Target: ABM domain-containing protein from Actinomycetota.

Target sequence: MSVMVILRFRGGADFGGRLQPAVDVLAAKPGFEGADVVQNLDEPDLWALVMRWKDVGSYRRALGGYESKVVVVPLLSEAVDEASAYDFPERVGENIPRAGG

Starting minibinder sequence: QITVYIPNRGMYLKVEKKGDKLISPGLYFDDDDDDDDDYDFFAELELISKNKIKVDTYHRTPDGPKFLYEFEITKRDKEALNKIKALKNQ

The predicted pose of the binder on its target:
């Protein structure tokens, strides 16, 4: 079961389109499983990028390529400042920190 | 020079004092293949309040550094925040 990466953004009616170049770059990376750009039904200036990745490591590694550093990371830096990686609670509760970490 | 990790961004900074400024000479990400471009980017850091460090990032180009984006190190990344504050106070 994949992890979810959820980033929220404040932006006007054109904001969702601004995310597409970042999604296109990320879609070519190992471990990418899907993305949805969605808009809040009650606050139309609130957007979310909802992604699925094989694991959180795959997502974080995807941010490190040169194209990602230029195209993806600057756009994602506009997100509301909050932690973005999520998993189902039963899998989070099953995870035990590894030694050496 | 100190190394700090910002997990939500998959990013490491290697922070040092340079005169009155705090800088990271490169930007370092969690990737497994290519670190030749680490020095194509750098950051300047400024403590703007007791719990906020502004990070301005730059892309080195043939015409000089170009601003790329900014973000903040906050209480979410408490270890990074504390290490940078300790470095500033040396």
């Amino acid at each position: 079961m994949s992890v979810m990466v959820i980033l929220r953004f404040r932006g006007g009616a054109d904001f969702g389109g601004r995310l597409q170049p970042a999604v296109d770059v990320l879609a070519a990376k190992p471990g990418f499983e899907g993305a949805d750009v969605v808009q809040n039904l009650d606050e139309p200036d609130l957007w979310a990028l909802v992604m699925r990745w094989k694991d959180v490591g795959s997502y974080r590694r995807a941010l490190g390529g040169y194209e990602s550093k230029v195209v993806v990371v600057p756009l994602l830096s506009e997100a509301v400042d909050e932690a973005s990686a999520y998993d189902f609670p039963e899998r989070v509760g099953e995870n035990i920190p590894r030694a050496g970490g | 020079q100190i190394t700090v990790y910002i997990p939500n961004r998959g990013m490491y900074l290697k922070v040092e004092k340079k005169g009155d400024k705090l800088i990271s000479p490169g930007l370092y990400f969690d990737d497994d293949d290519d670190d030749d471009d680490d020095y194509d980017f750098f950051a300047e850091l400024e403590l703007i309040s007791k719990n906020k460090i502004k990070v301005d990032t730059y892309h080195r180009t043939p015409d000089g550094p170009k601003f790329l984006y900014e973000f903040e190190i906050t209480k979410r990344d408490k270890e990074a925040l504390n290490k940078i504050k300790a470095l500033k106070n040396q």

All structures and binding outcomes here are computed predictions, not measurements.

## Variant 1: D31P

Bearing the D31P substitution, the binder is predicted to bind the target about as strongly as the starting design. The binder's loop residue Asp31 rests against target Gly64, whereas proline makes no lasting contact. The pose shifts, and new hydrogen bonds, including one from binder Tyr5 to target Arg60, may offset those lost. The edit is not kept.

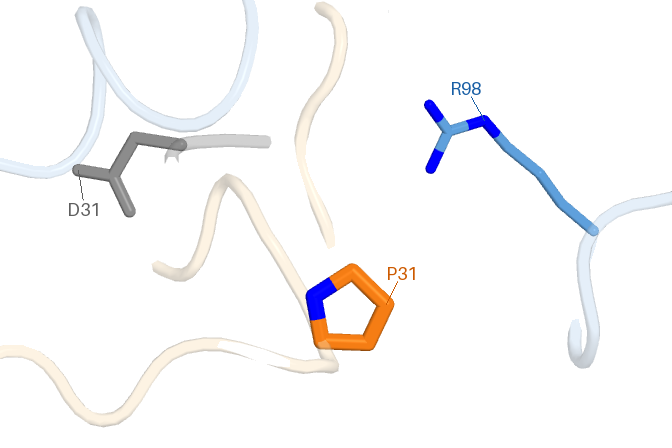
D31P near target Arg98, with the old binder laid onto the new pose, the old side chain gray, the new one orange and the target residue blue. Only one of the repeated predictions is pictured each time, with dashes for its possible hydrogen bonds; the description keeps to bonds found in a majority of the models.

## Variant 2: N8Q

By the model's reckoning, the N8Q variant is a weaker binder than the starting design. In a binder loop, Asn8 touches target Ala83 and hydrogen-bonds to the Glu82 backbone and to both the backbone and side chain of Ser84. Glutamine keeps only the Glu82 bond, probably because its extra carbon misplaces the amide. Asn8 stays.

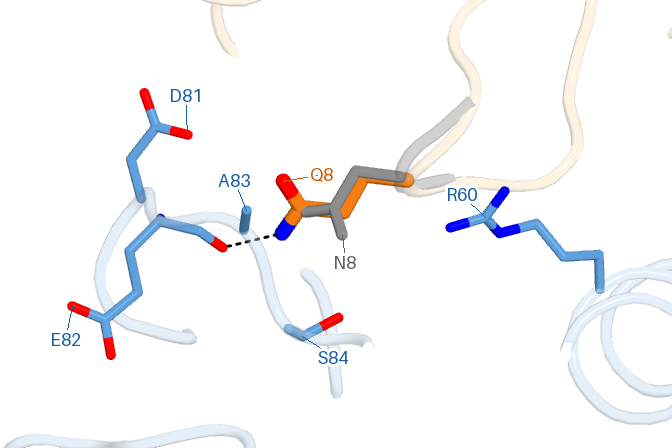
N8Q with target Arg60 and Asp81 through Ser84.

## Variant 3: H59F+R76H

H59F+R76H is predicted to make the binder far less potent at binding than the starting design. Beforehand, the binder's strand residue His59 hydrogen-bonds to target Tyr66, and its loop residue Arg76 forms a salt bridge with target Asp81. Phenylalanine cannot make that hydrogen bond, and histidine is shorter than arginine and mostly uncharged. Either edit could be responsible, and the variant has no reliable pose to inspect. Both are dropped.

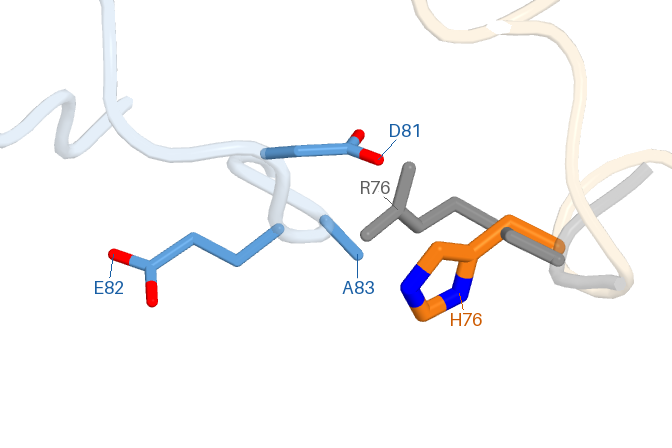
R76H with target Asp81, Glu82 and Ala83.

## Variant 4: P7S+F41W

Within the binder, the P7S+F41W change sharply decreases predicted affinity. The backbone of binder Pro7, in a loop, hydrogen-bonds to target Arg60, while the strand residue Phe41 sits against target Tyr66, Lys69 and Val70. The variant cannot be placed on the target with confidence. Tryptophan may be too bulky, or serine may loosen the loop, but the two effects cannot be separated. Neither edit is kept.

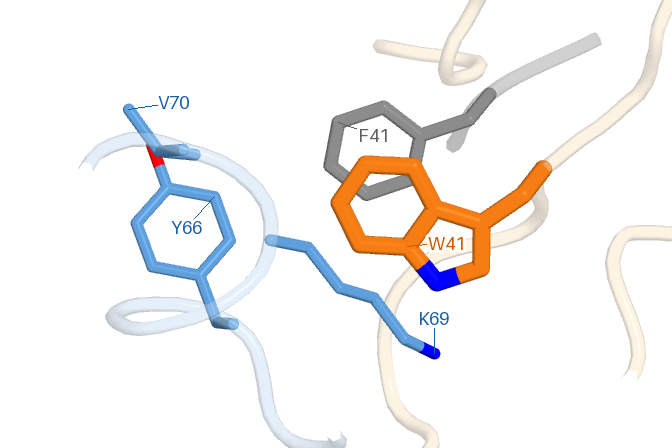
F41W with target Tyr66, Lys69 and Val70.

## Variant 5: G10F+D38A

With G10F+D38A, computed binding comes out stronger than for the starting design. On a binder strand, Gly10 only grazes target Arg60, but Phe10 lies against target Tyr59, Arg60 and Leu63. In a binder helix, Ala38 gives up the aspartate's faint contact with target Lys69.

The added nonpolar packing plausibly outweighs the hydrogen bonds lost at binder Pro7 and Asn8, although neither edit is tested alone. Both are carried forward in the best design so far.

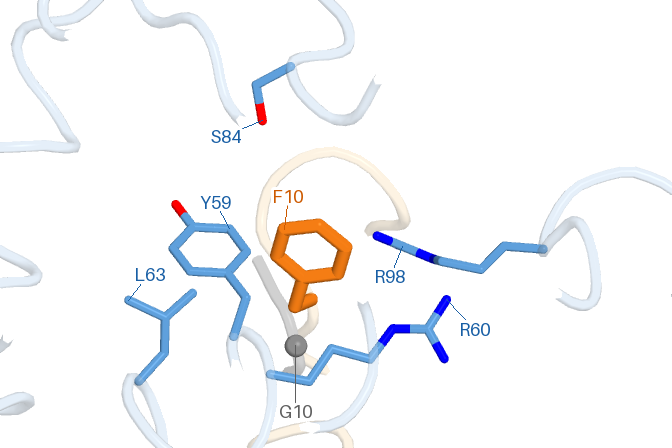
G10F with target Tyr59, Arg60, Leu63, Ser84 and Arg98.

## Variant 6: L68I

Carrying L68I, the binder is expected to bind less strongly than the best design so far. The binder's strand residue Leu68 brushes target Lys69 and Pro74, while isoleucine settles against Pro74. Elsewhere, binder Asp37 stops packing against target Lys69, but other contacts form, so the contacts do not clearly explain the decline. Leu68 stays.

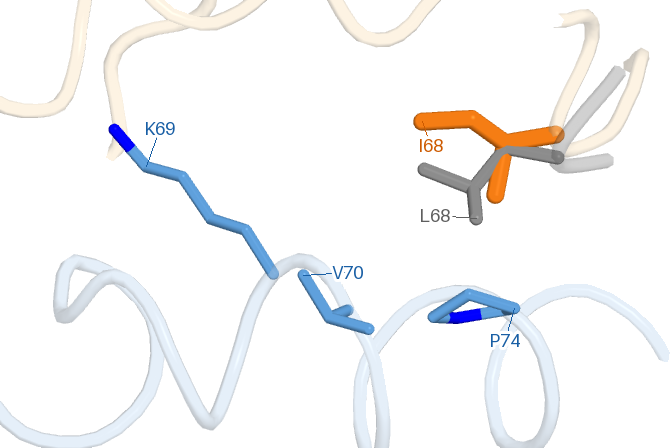
L68I with target Lys69, Val70 and Pro74.

## Variant 7: F29D

The model rates the F29D variant a weaker binder than the best design so far. From a binder loop, Phe29 covers target Gly64, Lys69 and Val73. Aspartate instead forms a salt bridge with Lys69 and a hydrogen bond to the backbone of target Gly65. These polar bonds apparently do not repay the loss of the ring's packing, and the edit is dropped.

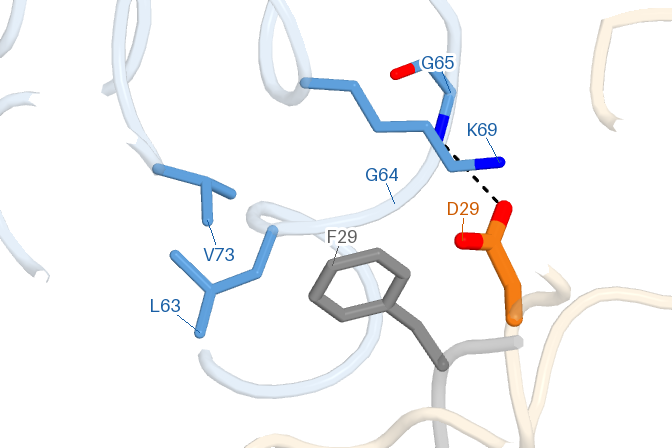
F29D with target Leu63, Gly64, Gly65, Lys69 and Val73.

## Variant 8: F41K

F41K is predicted to leave the binder far less potent at binding than the best design so far. Binder Phe41 fits against target Tyr66, Lys69 and Val70, and with lysine no dependable pose emerges. A likely reason is that the edit removes a nonpolar ring and brings a positive charge close to target Lys69. Phe41 stays.

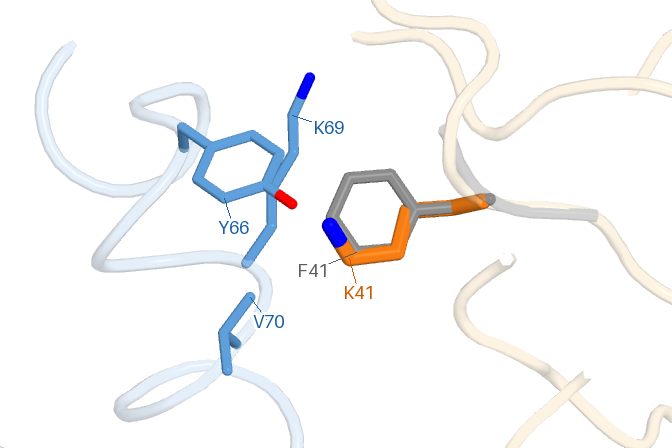
F41K laid onto the earlier design's pose, with target Tyr66, Lys69 and Val70.

## Variant 9: E70F

The E70F change leaves the binder's modelled affinity essentially unaltered. At this binder strand position, glutamate and phenylalanine both make only glancing contact with target Ser77. The ring seems to find too little surface to bury, and the edit is not kept.

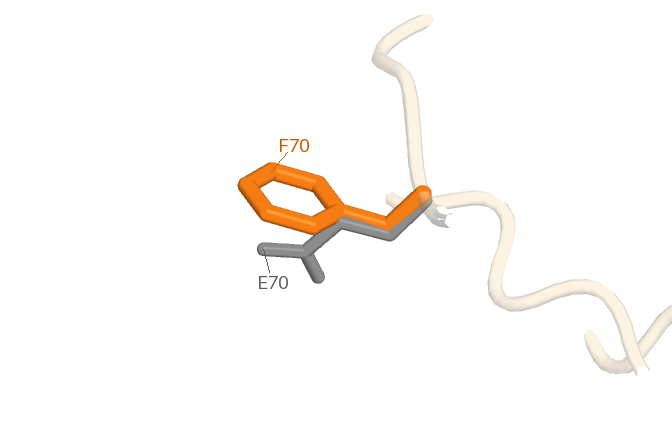
E70F, with no target residue close enough to be drawn.

## Variant 10: Y5W+L68F

With Y5W+L68F, predicted binding comes out far weaker than for the best design so far. Both binder strand positions previously have little or no contact. Now Trp5 reaches target Arg60, and Phe68 lies against target Lys69, Val70 and Pro74. However, binder Asp37 loses its packing and salt bridge with Lys69. That may contribute, but it does not clearly account for so large a drop. Neither edit is kept.

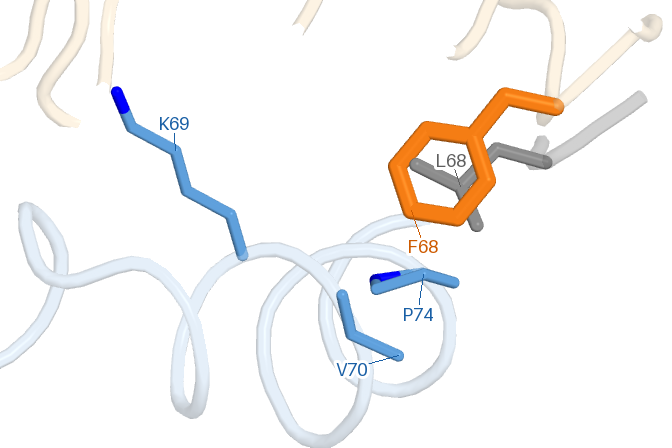
L68F with target Lys69, Val70 and Pro74.

## Variant 11: D30N

Bearing D30N, the binder is predicted to bind more strongly than the best design so far. The binder's loop residue Asp30 forms a salt bridge with target Arg60, whereas asparagine rests against both Arg60 and Arg61. Nearby, the backbone of binder Leu27 gains a hydrogen bond to target Lys69, and binder Phe29 reaches target Leu63.

A neutral side chain of similar size may let this loop settle better, even at the cost of a salt bridge. D30N is carried forward.

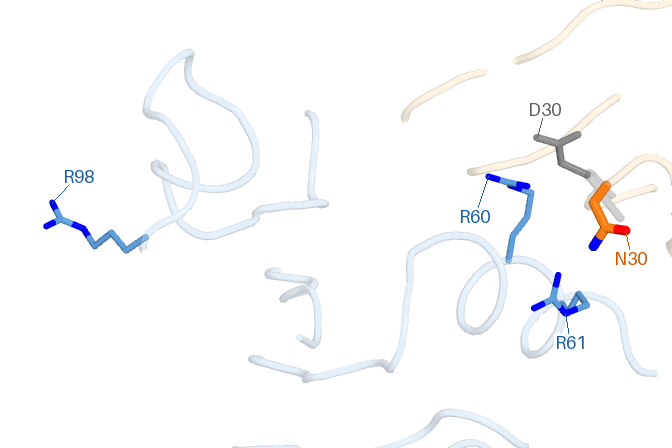
D30N with target Arg60, Arg61 and Arg98.

## Variant 12: E79A

By the model's estimate, the E79A variant is about as good a binder as the best design so far. Neither glutamate nor alanine at this binder helix position keeps any contact with the target, which probably explains the lack of effect. The edit is not kept.

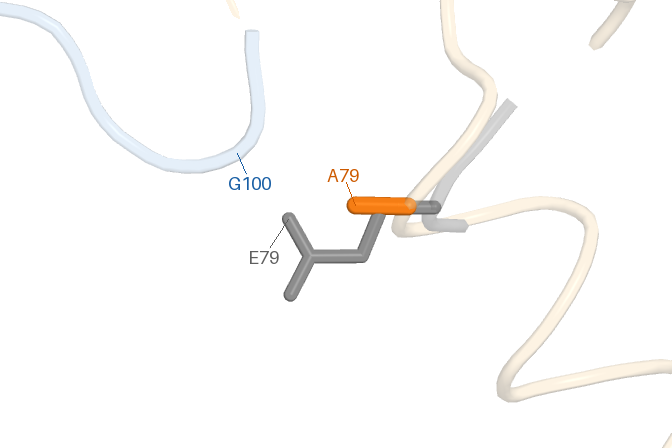
E79A with target Gly100.

## Variant 13: D37I+L68E

D37I+L68E is expected to render the binder less potent at binding than the best design so far. The binder's helix residue Asp37 touches target Tyr66 and hydrogen-bonds to its backbone. Isoleucine lies against Tyr66 and Lys69 but loses that bond. On the binder strand, Glu68 skims target Val70 and Pro74, where leucine had grazed Lys69. The lost bond or the charge beside nonpolar residues could be the cause, and both edits are dropped.

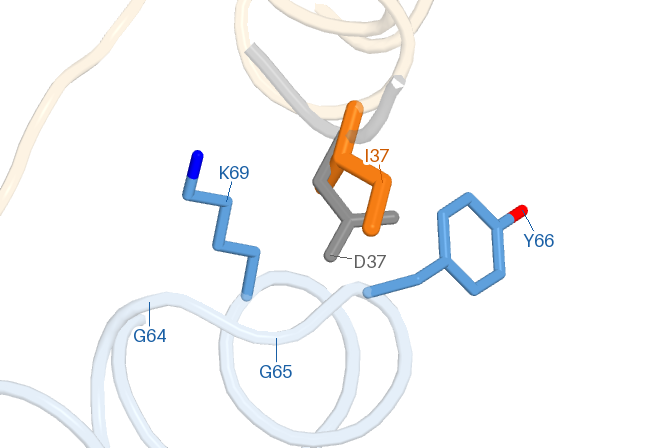
D37I with target Gly64, Gly65, Tyr66 and Lys69.

## Variant 14: Y12I

Within the binder, the Y12I change increases predicted affinity for the target. The binder's strand residue Tyr12 has no persistent target contact, and isoleucine only just reaches target Arg60. The larger changes lie elsewhere: the backbones of binder Phe10 and Phe29 gain hydrogen bonds to Arg60, and binder Arg9 bonds to the backbone of target Ser77, while binder Asp37 lets go of target Tyr66.

The smaller, strand-favoring isoleucine may therefore act indirectly, by helping its neighbors seat. Y12I is carried forward.

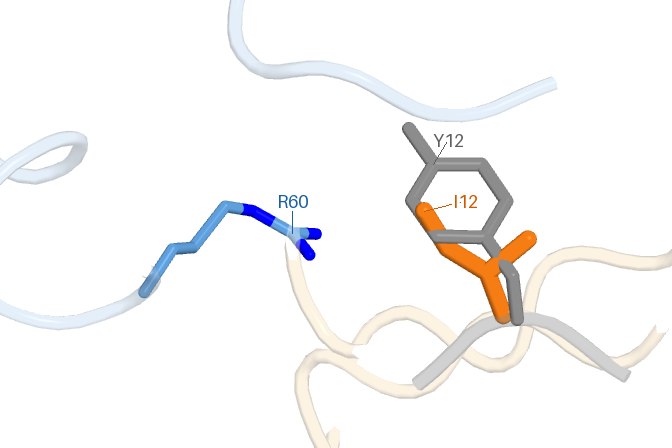
Y12I with target Arg60.

## Variant 15: N30M

With N30M, modelled binding comes out far weaker than for the best design so far. Binder Asn30 sits against target Arg60, while methionine only brushes target Arg60 and Gly100. The pose shifts: binder Asp31 gains a salt bridge with Arg60, but Phe10 loses its backbone bond there and Asn8 loses contacts with target Glu82 and Ala83. The longer, nonpolar side chain probably fits this loop poorly. Asn30 stays.

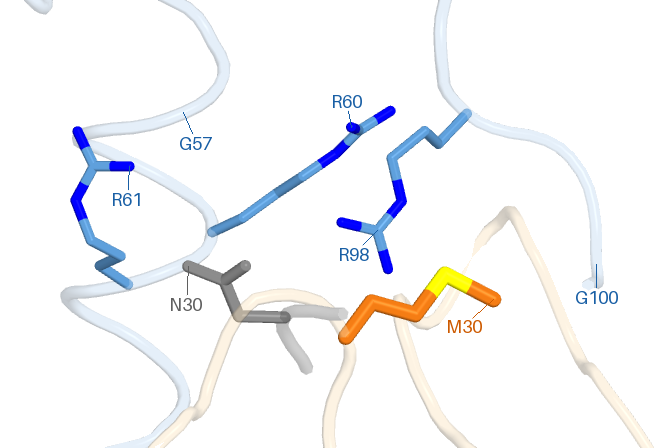
N30M with target Gly57, Arg60, Arg61, Arg98 and Gly100.

## Variant 16: D77A

Bearing D77A, the binder is predicted to bind about as strongly as the best design so far. The binder's loop residue Asp77 lies near the like charge of target Asp81, while alanine makes no lasting contact. Binder Asp37 regains its hold on target Tyr66, but binder Arg76 loses its salt bridge with Asp81, so gains and losses may cancel. The edit is not kept.

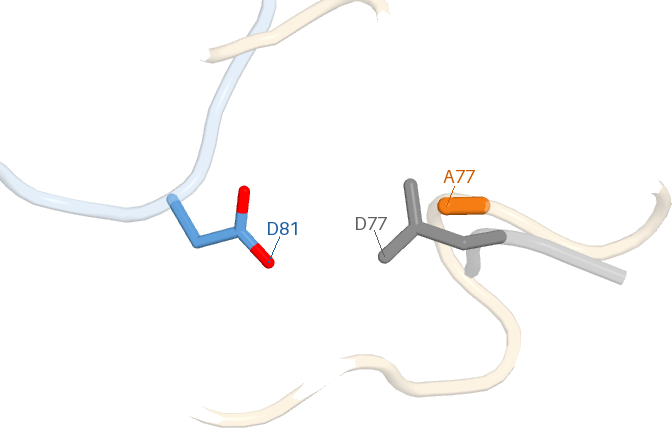
D77A with target Asp81.

## The final design

The best design overall is variant 14, which carries G10F+Y12I+D30N+D38A. It is predicted to bind far more strongly than the starting design, and its interface is modelled with confidence.

Final sequence: QITVYIPNRFMILKVEKKGDKLISPGLYFNDDDDDDDAYDFFAELELISKNKIKVDTYHRTPDGPKFLYEFEITKRDKEALNKIKALKNQ

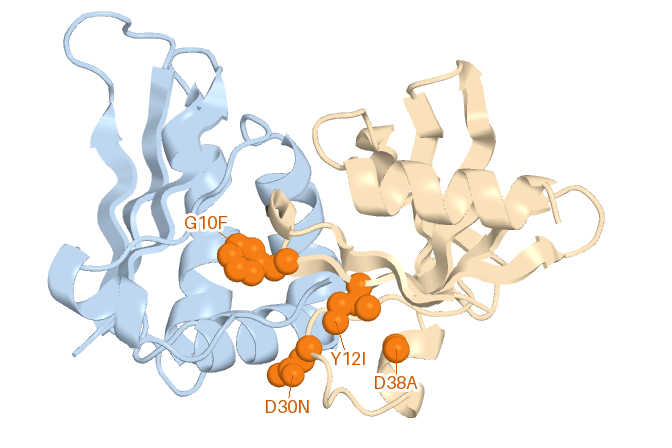
The final complex, with the target pale blue, the binder pale orange and the side chains that differ from the start as orange spheres.

## What this target wants

The predictions favor aromatic side chains laid against the target's helices. Binder Phe10 covers target Tyr59, Arg60 and Leu63, Phe29 covers target Leu63, Gly64, Lys69 and Val73, and Phe41 covers target Tyr66, Lys69 and Val70. Single edits support the rings at 29 and 41, while Phe10 is tested only alongside D38A. Binder Tyr69, never edited, extends this packing to target Val73, Pro74 and Ser77.

Around these rings, the predictions favor short, neutral amides: asparagine at binder position 8, facing the target loop from Asp81 to Ala83, and at position 30, beside target Arg60. They also favor isoleucine at binder position 12 and leucine at 68, though both have little direct contact. The best design keeps binder His59 bonded to target Tyr66 and binder Arg76 paired with target Asp81.

The predictions disfavor aspartate at binder position 29, lysine at 41, longer side chains at 8 and 30, and replacing His59 and Arg76 together. Extra contacts alone are a poor guide, since both a new salt bridge and added aromatic packing appear in variants with weaker predicted binding.